Target, a peptidyl-prolyl cis-trans isomerase: MSNELEIIDLKVGEGKEAVKGALITTHYTGWLEDGTKFDSSIDRGNYFECVIGTGRVIKGWDQGIMGMKVGGKRKLIVPAHLAYGERKMGKIIPANSNLIFEIELFDVKTRD

Starting binder: QLSEKELKKLAKKAFKEIKKELGIKAGNNFPTLMAADRYADKFVKSEEDKERLIDLIMDLFAEQ

Structure prediction before any mutation:
Amino acid sequence: MSNELEIIDLKVGEGKEAVKGALITTHYTGWLEDGTKFDSSIDRGNYFECVIGTGRVIKGWDQGIMGMKVGGKRKLIVPAHLAYGERKMGKIIPANSNLIFEIELFDVKTRD
Amino acid sequence: QLSEKELKKLAKKAFKEIKKELGIKAGNNFPTLMAADRYADKFVKSEEDKERLIDLIMDLFAEQ
């Protein structure tokens, strides 16, 4: 079991870079280690918007999306301690779950 | 450790705030779970109460 976040650029974008505090627009799909898909914004047909780098999402996202450029796609392999650790989260994430995400970045808005 | 009554009151408060934050996107999904985690951090200190509160919040979304 890896103790470190794994960041794999599946496609490197050419657009605006995600920086701390930016409002980003993404599509994501998340899986448990056994391949179970627990959620996907693609399946729902709606983007997910969030502020990045400020603790509004799991640590694996804040760390793993930082520096992505619009048009990019990343695979993140998130160890449990950068997600929810020993705590189960509702009926979606079992305790001690490492999580796998694929994240596409569609927009970055900064105050400047 | 908070009583069940206190946790249910907090869960209803968080449910309303998450619906305001996420709108139609709120539901049995990862964004709602992440929001529930943030609101639980805000309302309670112990990890046990936090887990209990998150379960109650997600139960409310499952009921609608």

The site centers on a hydrophobic pocket formed by the target's Tyr28, Phe38, Phe48, Val57, Ile58, Trp61, Tyr84 and Phe101. Target loops border it, one carrying Arg56 and another running through Arg87, Lys88, Met89 and Ile92. The binder's second helix lies against the pocket, while its third meets the Arg87 loop.

All structures here are computed, and every binding outcome is a prediction from the modeled interface, not a measurement. Each variant is compared with its parent, the best design up to that point.

## Variant 1

Assuming the binder acquires methionine in place of Phe30, arginine in place of Pro31 and valine in place of Met58, the complex is predicted to be far less stable. No reliable binding arrangement emerges. In the parent, Phe30 fills the target's pocket and Pro31 rests against target Tyr28 and Phe48. Losing the ring and adding a charge beside it are both plausible causes.

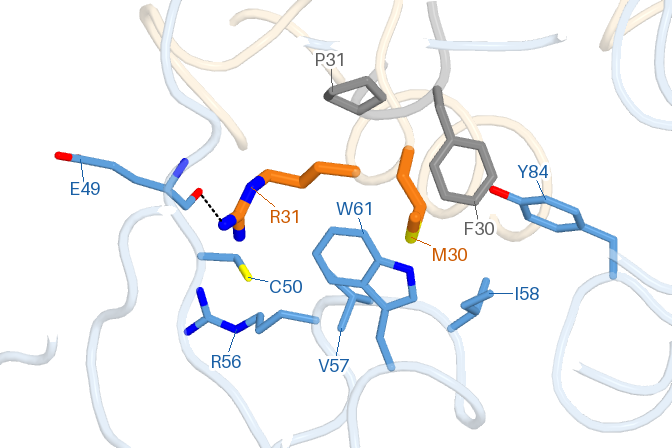
Methionine 30 and arginine 31 near target Val57, Ile58, Trp61 and Tyr84, with old side chains gray, new ones orange and target residues blue. These views use one predicted model apiece and draw its polar contacts as dashes; some don't hold up in repeat predictions, and the text doesn't count them.

## Variant 2

For tyrosine in place of Phe30, phenylalanine in place of Pro31 and arginine in place of Lys50, the model expects binding to fall sharply. Again the binder cannot be placed with confidence. The enlarged side chains at 30 and 31 may crowd the pocket, while position 50, in the third helix, stays positive.

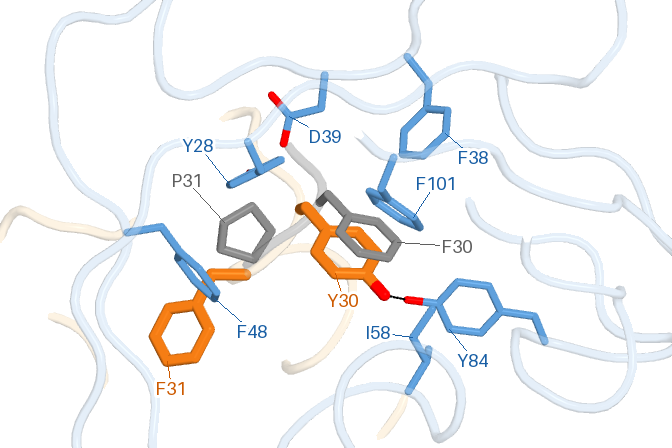
Tyrosine 30 and phenylalanine 31 with target Tyr28, Phe38, Phe48 and Tyr84.

## Variant 3

For this binder, glutamate in place of Lys25, lysine in place of Asp37 and proline in place of Glu51 are predicted to hinder binding severely. Binder position 25, in a loop, loses its hydrogen bond to the target's Tyr47 backbone. At 37, a salt bridge with target Arg87 becomes a like-charge encounter. Proline 51 gives up contact with target Lys88 and may disturb the third helix. Any of these could contribute.

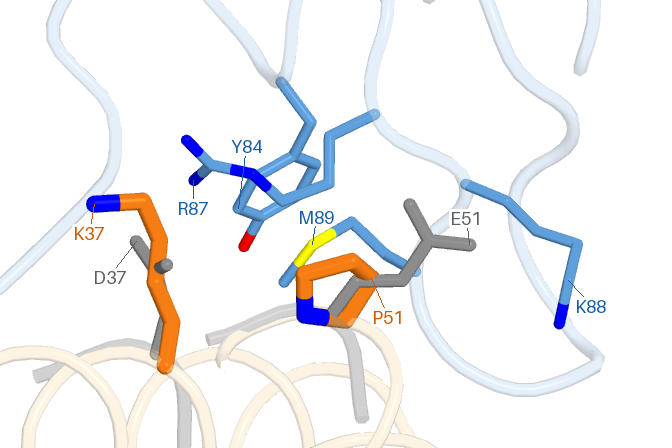
Lysine 37 and proline 51 with target Tyr84, Arg87, Lys88 and Met89.

## Variant 4

With tryptophan in place of both Asp37 and Met58, the parent is expected to remain much the better binder. Tryptophan 37 touches target Tyr84, Arg87 and Met89 but cannot form the aspartate's salt bridge. Tryptophan 58, in the third helix, lies against target Gly90 and Ile92, where methionine only grazes the latter. The added bulk may be a poor exchange for the charge pair.

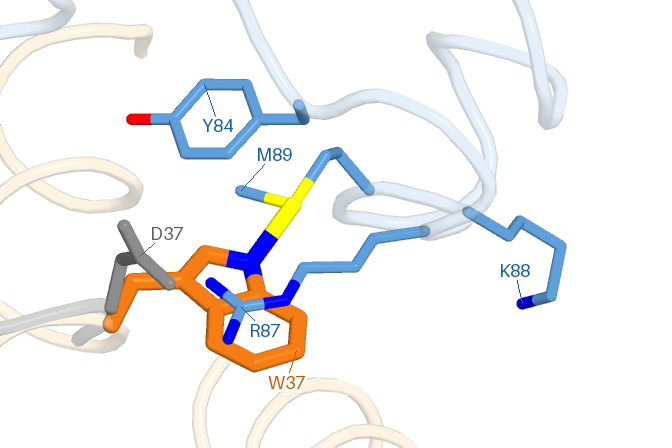
Tryptophan 37 with target Tyr84, Arg87 and Met89.

## Variant 5

The replacements are phenylalanine in place of Leu33 and threonine in place of Glu47, and the predicted hold on the target is much looser. The ring at 33 keeps target Met89 and Ile93 but loses Ile92, and threonine 47 drops the salt bridge to target Arg87. The binder's Phe30 and Pro31 also shed pocket contacts, suggesting that the larger ring shifts the second helix.

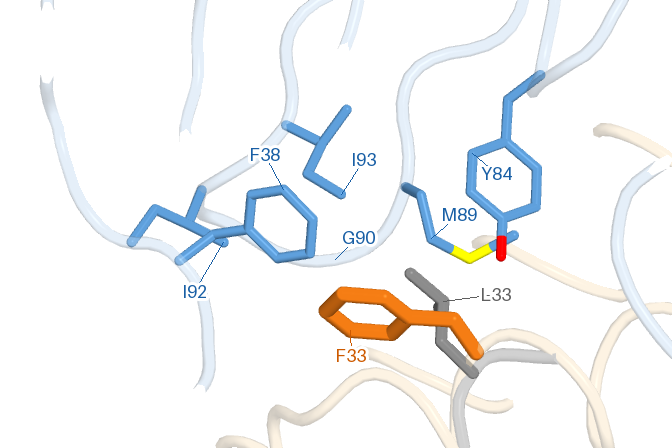
Phenylalanine 33 with target Met89, Ile92 and Ile93.

## Variant 6

Given tyrosine in place of Phe30 and glutamine in place of Glu51, the modeled complex is far less stable. There is no dependable structure to inspect. Glutamine removes a negative charge beside target Arg87 and Lys88, and tyrosine brings a hydroxyl to a largely nonpolar pocket; their effects cannot be separated here.

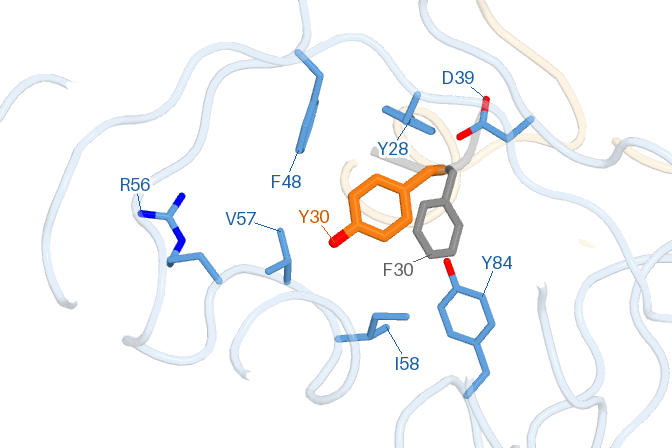
Tyrosine 30 with target Tyr28, Asp39, Ile58 and Tyr84.

## Variant 7

For lysine in place of Arg38, the model expects binding to fall. This second-helix arginine lies along target Arg56 and hydrogen-bonds to its backbone despite their like charges. Lysine hardly reaches it, and the binder's Glu21 loses its salt bridge to the same residue. The arginine's reach and guanidinium group seem to matter more than its charge.

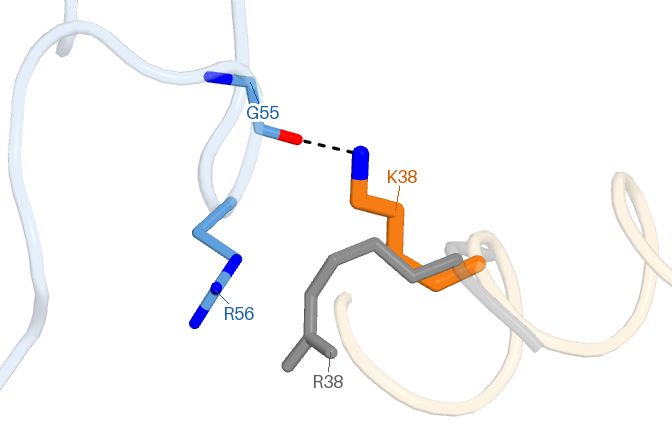
Lysine 38 with target Gly55 and Arg56.

## Variant 8

Asparagine in place of Glu47 is predicted to help binding. At this third-helix position, a salt bridge with target Arg87 gives way to simple packing, and the binder's Glu51 gains a hydrogen bond to the target's Lys88 backbone. The shorter, neutral side chain may let the helix settle against the loop. This variant becomes the parent.

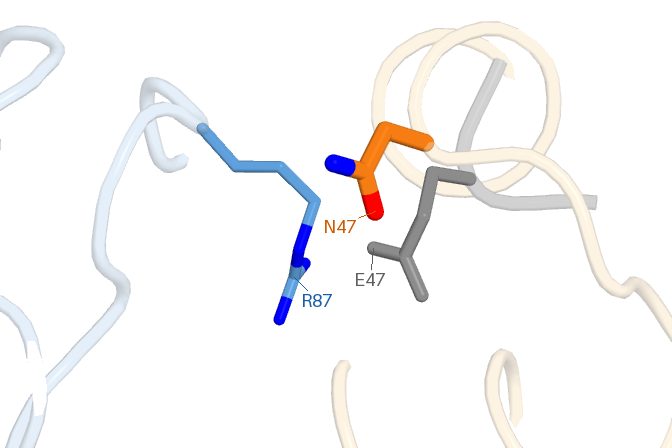
Asparagine 47 with target Arg87.

## Variant 9

If the binder takes glutamine in place of Glu21, histidine in place of Arg38 and tryptophan in place of Met58, the parent is expected to stay the better binder. Target Arg56 loses both its salt bridge from position 21, in the first helix, and its backbone hydrogen bond from 38. Broader contact between tryptophan 58 and target Gly90, Lys91 and Ile92 apparently does not compensate.

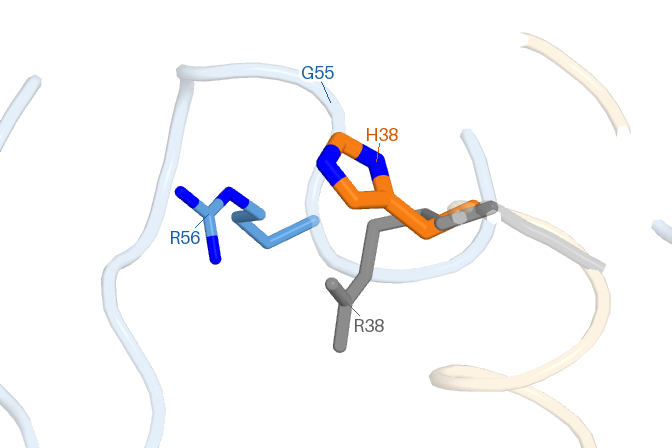
Histidine 38 with target Gly55 and Arg56.

## Variant 10

With tryptophan in place of Phe30, the predicted hold is neither clearly tighter nor looser. The indole retains most pocket contacts, including target Ile58 and Trp61, adds Tyr28 and hydrogen-bonds to Tyr84. It leaves target Ile93, however, and the binder's Glu21, Pro31 and Leu33 lose contacts. Gains and losses seem to cancel, and the parent keeps phenylalanine.

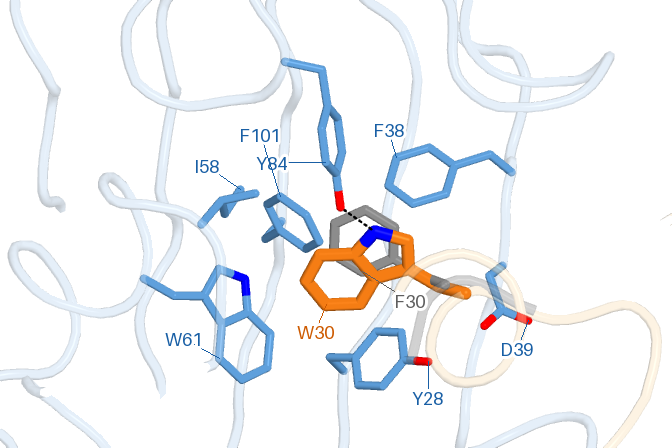
Tryptophan 30 with target Tyr28, Ile58, Trp61, Tyr84 and Phe101.

## Variant 11

Assuming the binder acquires only tyrosine in place of Phe30, the complex is predicted to be far less stable. Like tryptophan, tyrosine hydrogen-bonds to target Tyr84, but it loses target Ile58 and Trp61. Since the larger tryptophan is tolerated, size alone is an unlikely explanation; the hydroxyl probably keeps the ring from seating properly. That could also account for variants 2 and 6.

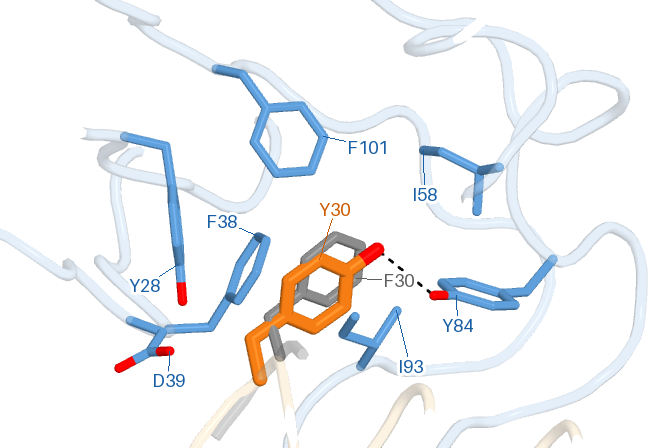
Tyrosine 30 with target Phe38, Ile58, Tyr84 and Phe101.

## Variant 12

For methionine in place of Glu21, histidine in place of Lys25 and threonine in place of Asn47, the model expects weaker binding. Histidine preserves the contacts with target Asn46 and Tyr47, and threonine still touches target Arg87, though the binder's Lys50 no longer does. Methionine forfeits the salt bridge to target Arg56, a plausible but unisolated cause.

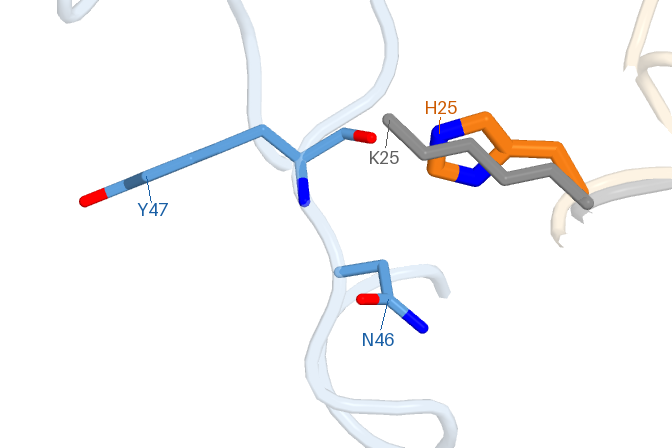
Histidine 25 with target Asn46 and Tyr47.

## Variant 13

Phenylalanine in place of Asp37, aspartate in place of Lys50 and glutamine in place of Asp55 are together predicted to hinder binding greatly. The model finds no convincing complex. The replacements at 37 and 55 remove the acidic partners of target Arg87 and Lys88, and a new acid at 50 apparently cannot stand in for them.

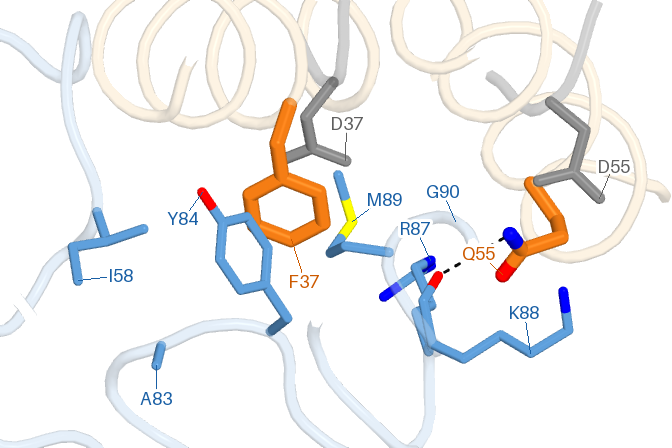
Phenylalanine 37 and glutamine 55 with target Tyr84, Arg87, Lys88 and Met89.

## Variant 14

With tyrosine in place of Met58, the parent is expected to remain the better binder. Tyrosine spreads over target Gly90, Lys91 and Ile92, which methionine scarcely approaches. The contacts do not explain the decline, but they show that covering more of this loop need not help.

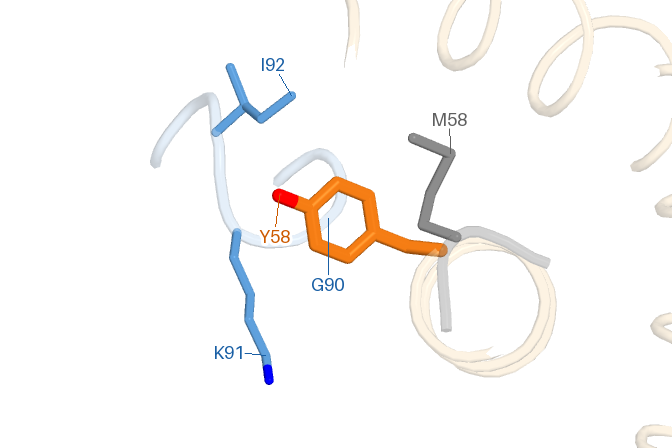
Tyrosine 58 with target Gly90, Lys91 and Ile92.

## Variant 15

The replacements are glutamate in place of Ile24 and lysine in place of Asp41, and the predicted hold is tighter. Binder position 24, in a loop, has no lasting target contact before or after. Lysine 41, in the second helix, brings a positive charge near target Arg87, which would ordinarily be unfavorable. The contacts leave the gain unexplained, and both replacements pass into the new parent.

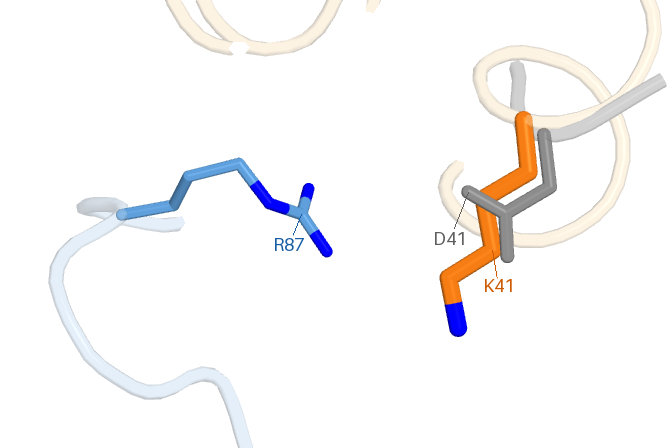
Lysine 41 with target Arg87.

## Variant 16

Given isoleucine in place of Arg38 and phenylalanine in place of Met58, the modeled complex is much less stable. Isoleucine touches target Arg56 but cannot hydrogen-bond to its backbone, and the salt bridge from binder Glu21 disappears, as it does with lysine at 38. Phenylalanine rests on target Ile92 and may share the cost, given the result with tyrosine there.

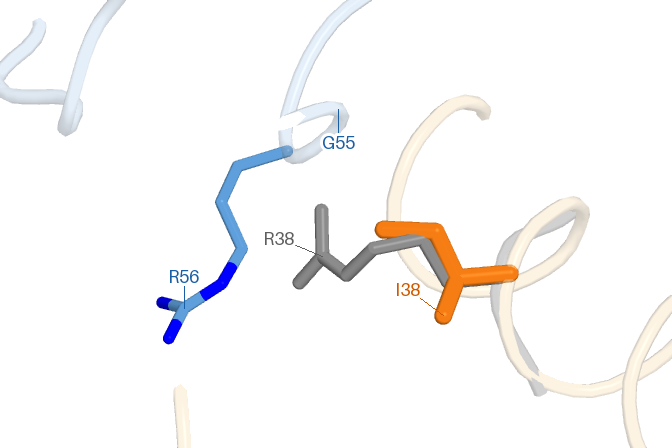
Isoleucine 38 with target Gly55 and Arg56.

## Variant 17

For methionine in place of Asn28, valine in place of Ala40 and alanine in place of Leu53, the model expects binding to rise. None of the new side chains steadily touches the target. Binder loop position 28 loses a marginal contact with target Ile92, and binder Lys41 is no longer close to target Arg87. Reduced repulsion or altered packing within the binder might explain the gain. All three are carried forward.

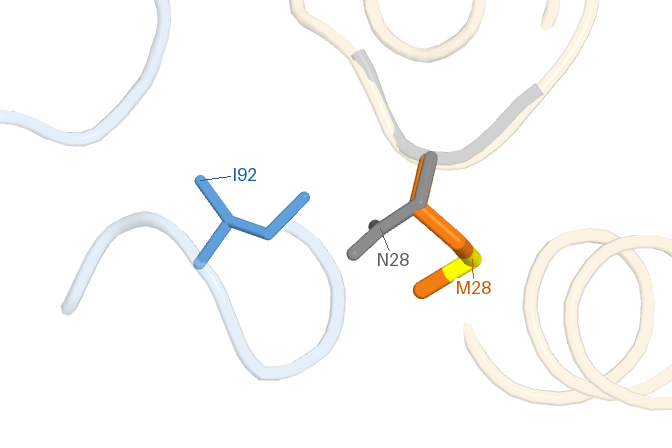
Methionine 28 with target Ile92.

## Variant 18

Aspartate in place of Met34, valine in place of Arg38 and valine in place of Ile54 are predicted to hinder binding severely. Methionine 34 covers target Phe48, Val57 and Ile58; aspartate keeps only Val57 and hydrogen-bonds to target Tyr84, probably too little return for placing a charge among nonpolar residues. Valine 38 loses the backbone bond to target Arg56, while valine 54 still meets target Met89.

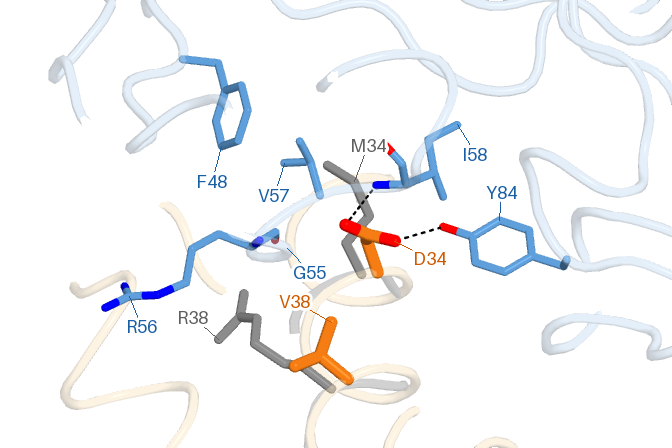
Aspartate 34 and valine 38 with target Phe48, Arg56, Val57, Ile58 and Tyr84.

## What the target favors

The best design is variant 17: QLSEKELKKLAKKAFKEIKKELGEKAGMNFPTLMAADRYVKKFVKSNEDKERAIDLIMDLFAEQ

It carries Glu24, Met28, Val40, Lys41, Asn47 and Ala53. Its interface is modeled with confidence, and it is predicted to bind far better than the starting design.

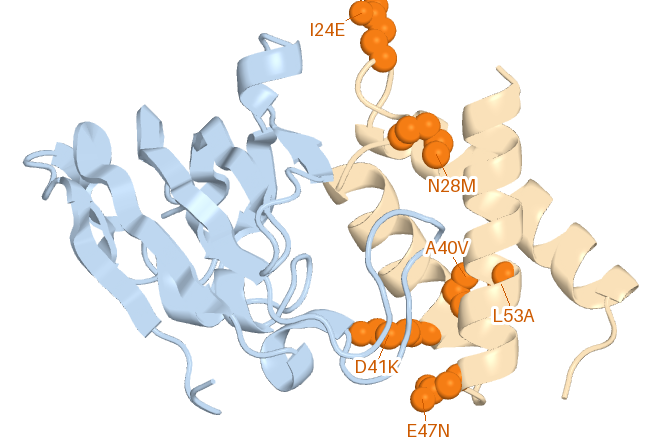
The final complex, with the target pale blue, the binder pale orange and side chains that differ from the start as orange spheres.

The predictions favor phenylalanine at binder position 30, reaching target Ile58 and Trp61. Tryptophan does about as well, while tyrosine should be avoided. The binder's Pro31, Leu33, Met34 and Ile54 supply the surrounding nonpolar contacts. Variants adding bulk or charge at 31, 33 or 34 fare poorly, though always with other replacements present.

Against target Arg56, the model prefers arginine at binder position 38, apparently supported by Glu21. Along target Arg87 and Lys88, the favored designs keep the binder's acidic Asp37, Glu51 and Asp55, yet neutral asparagine beats glutamate at 47. Aromatic rings at binder position 58 bring no predicted benefit. The modeled gains all come from the rim of the interface or beyond it, with the residues that fill the pocket left intact.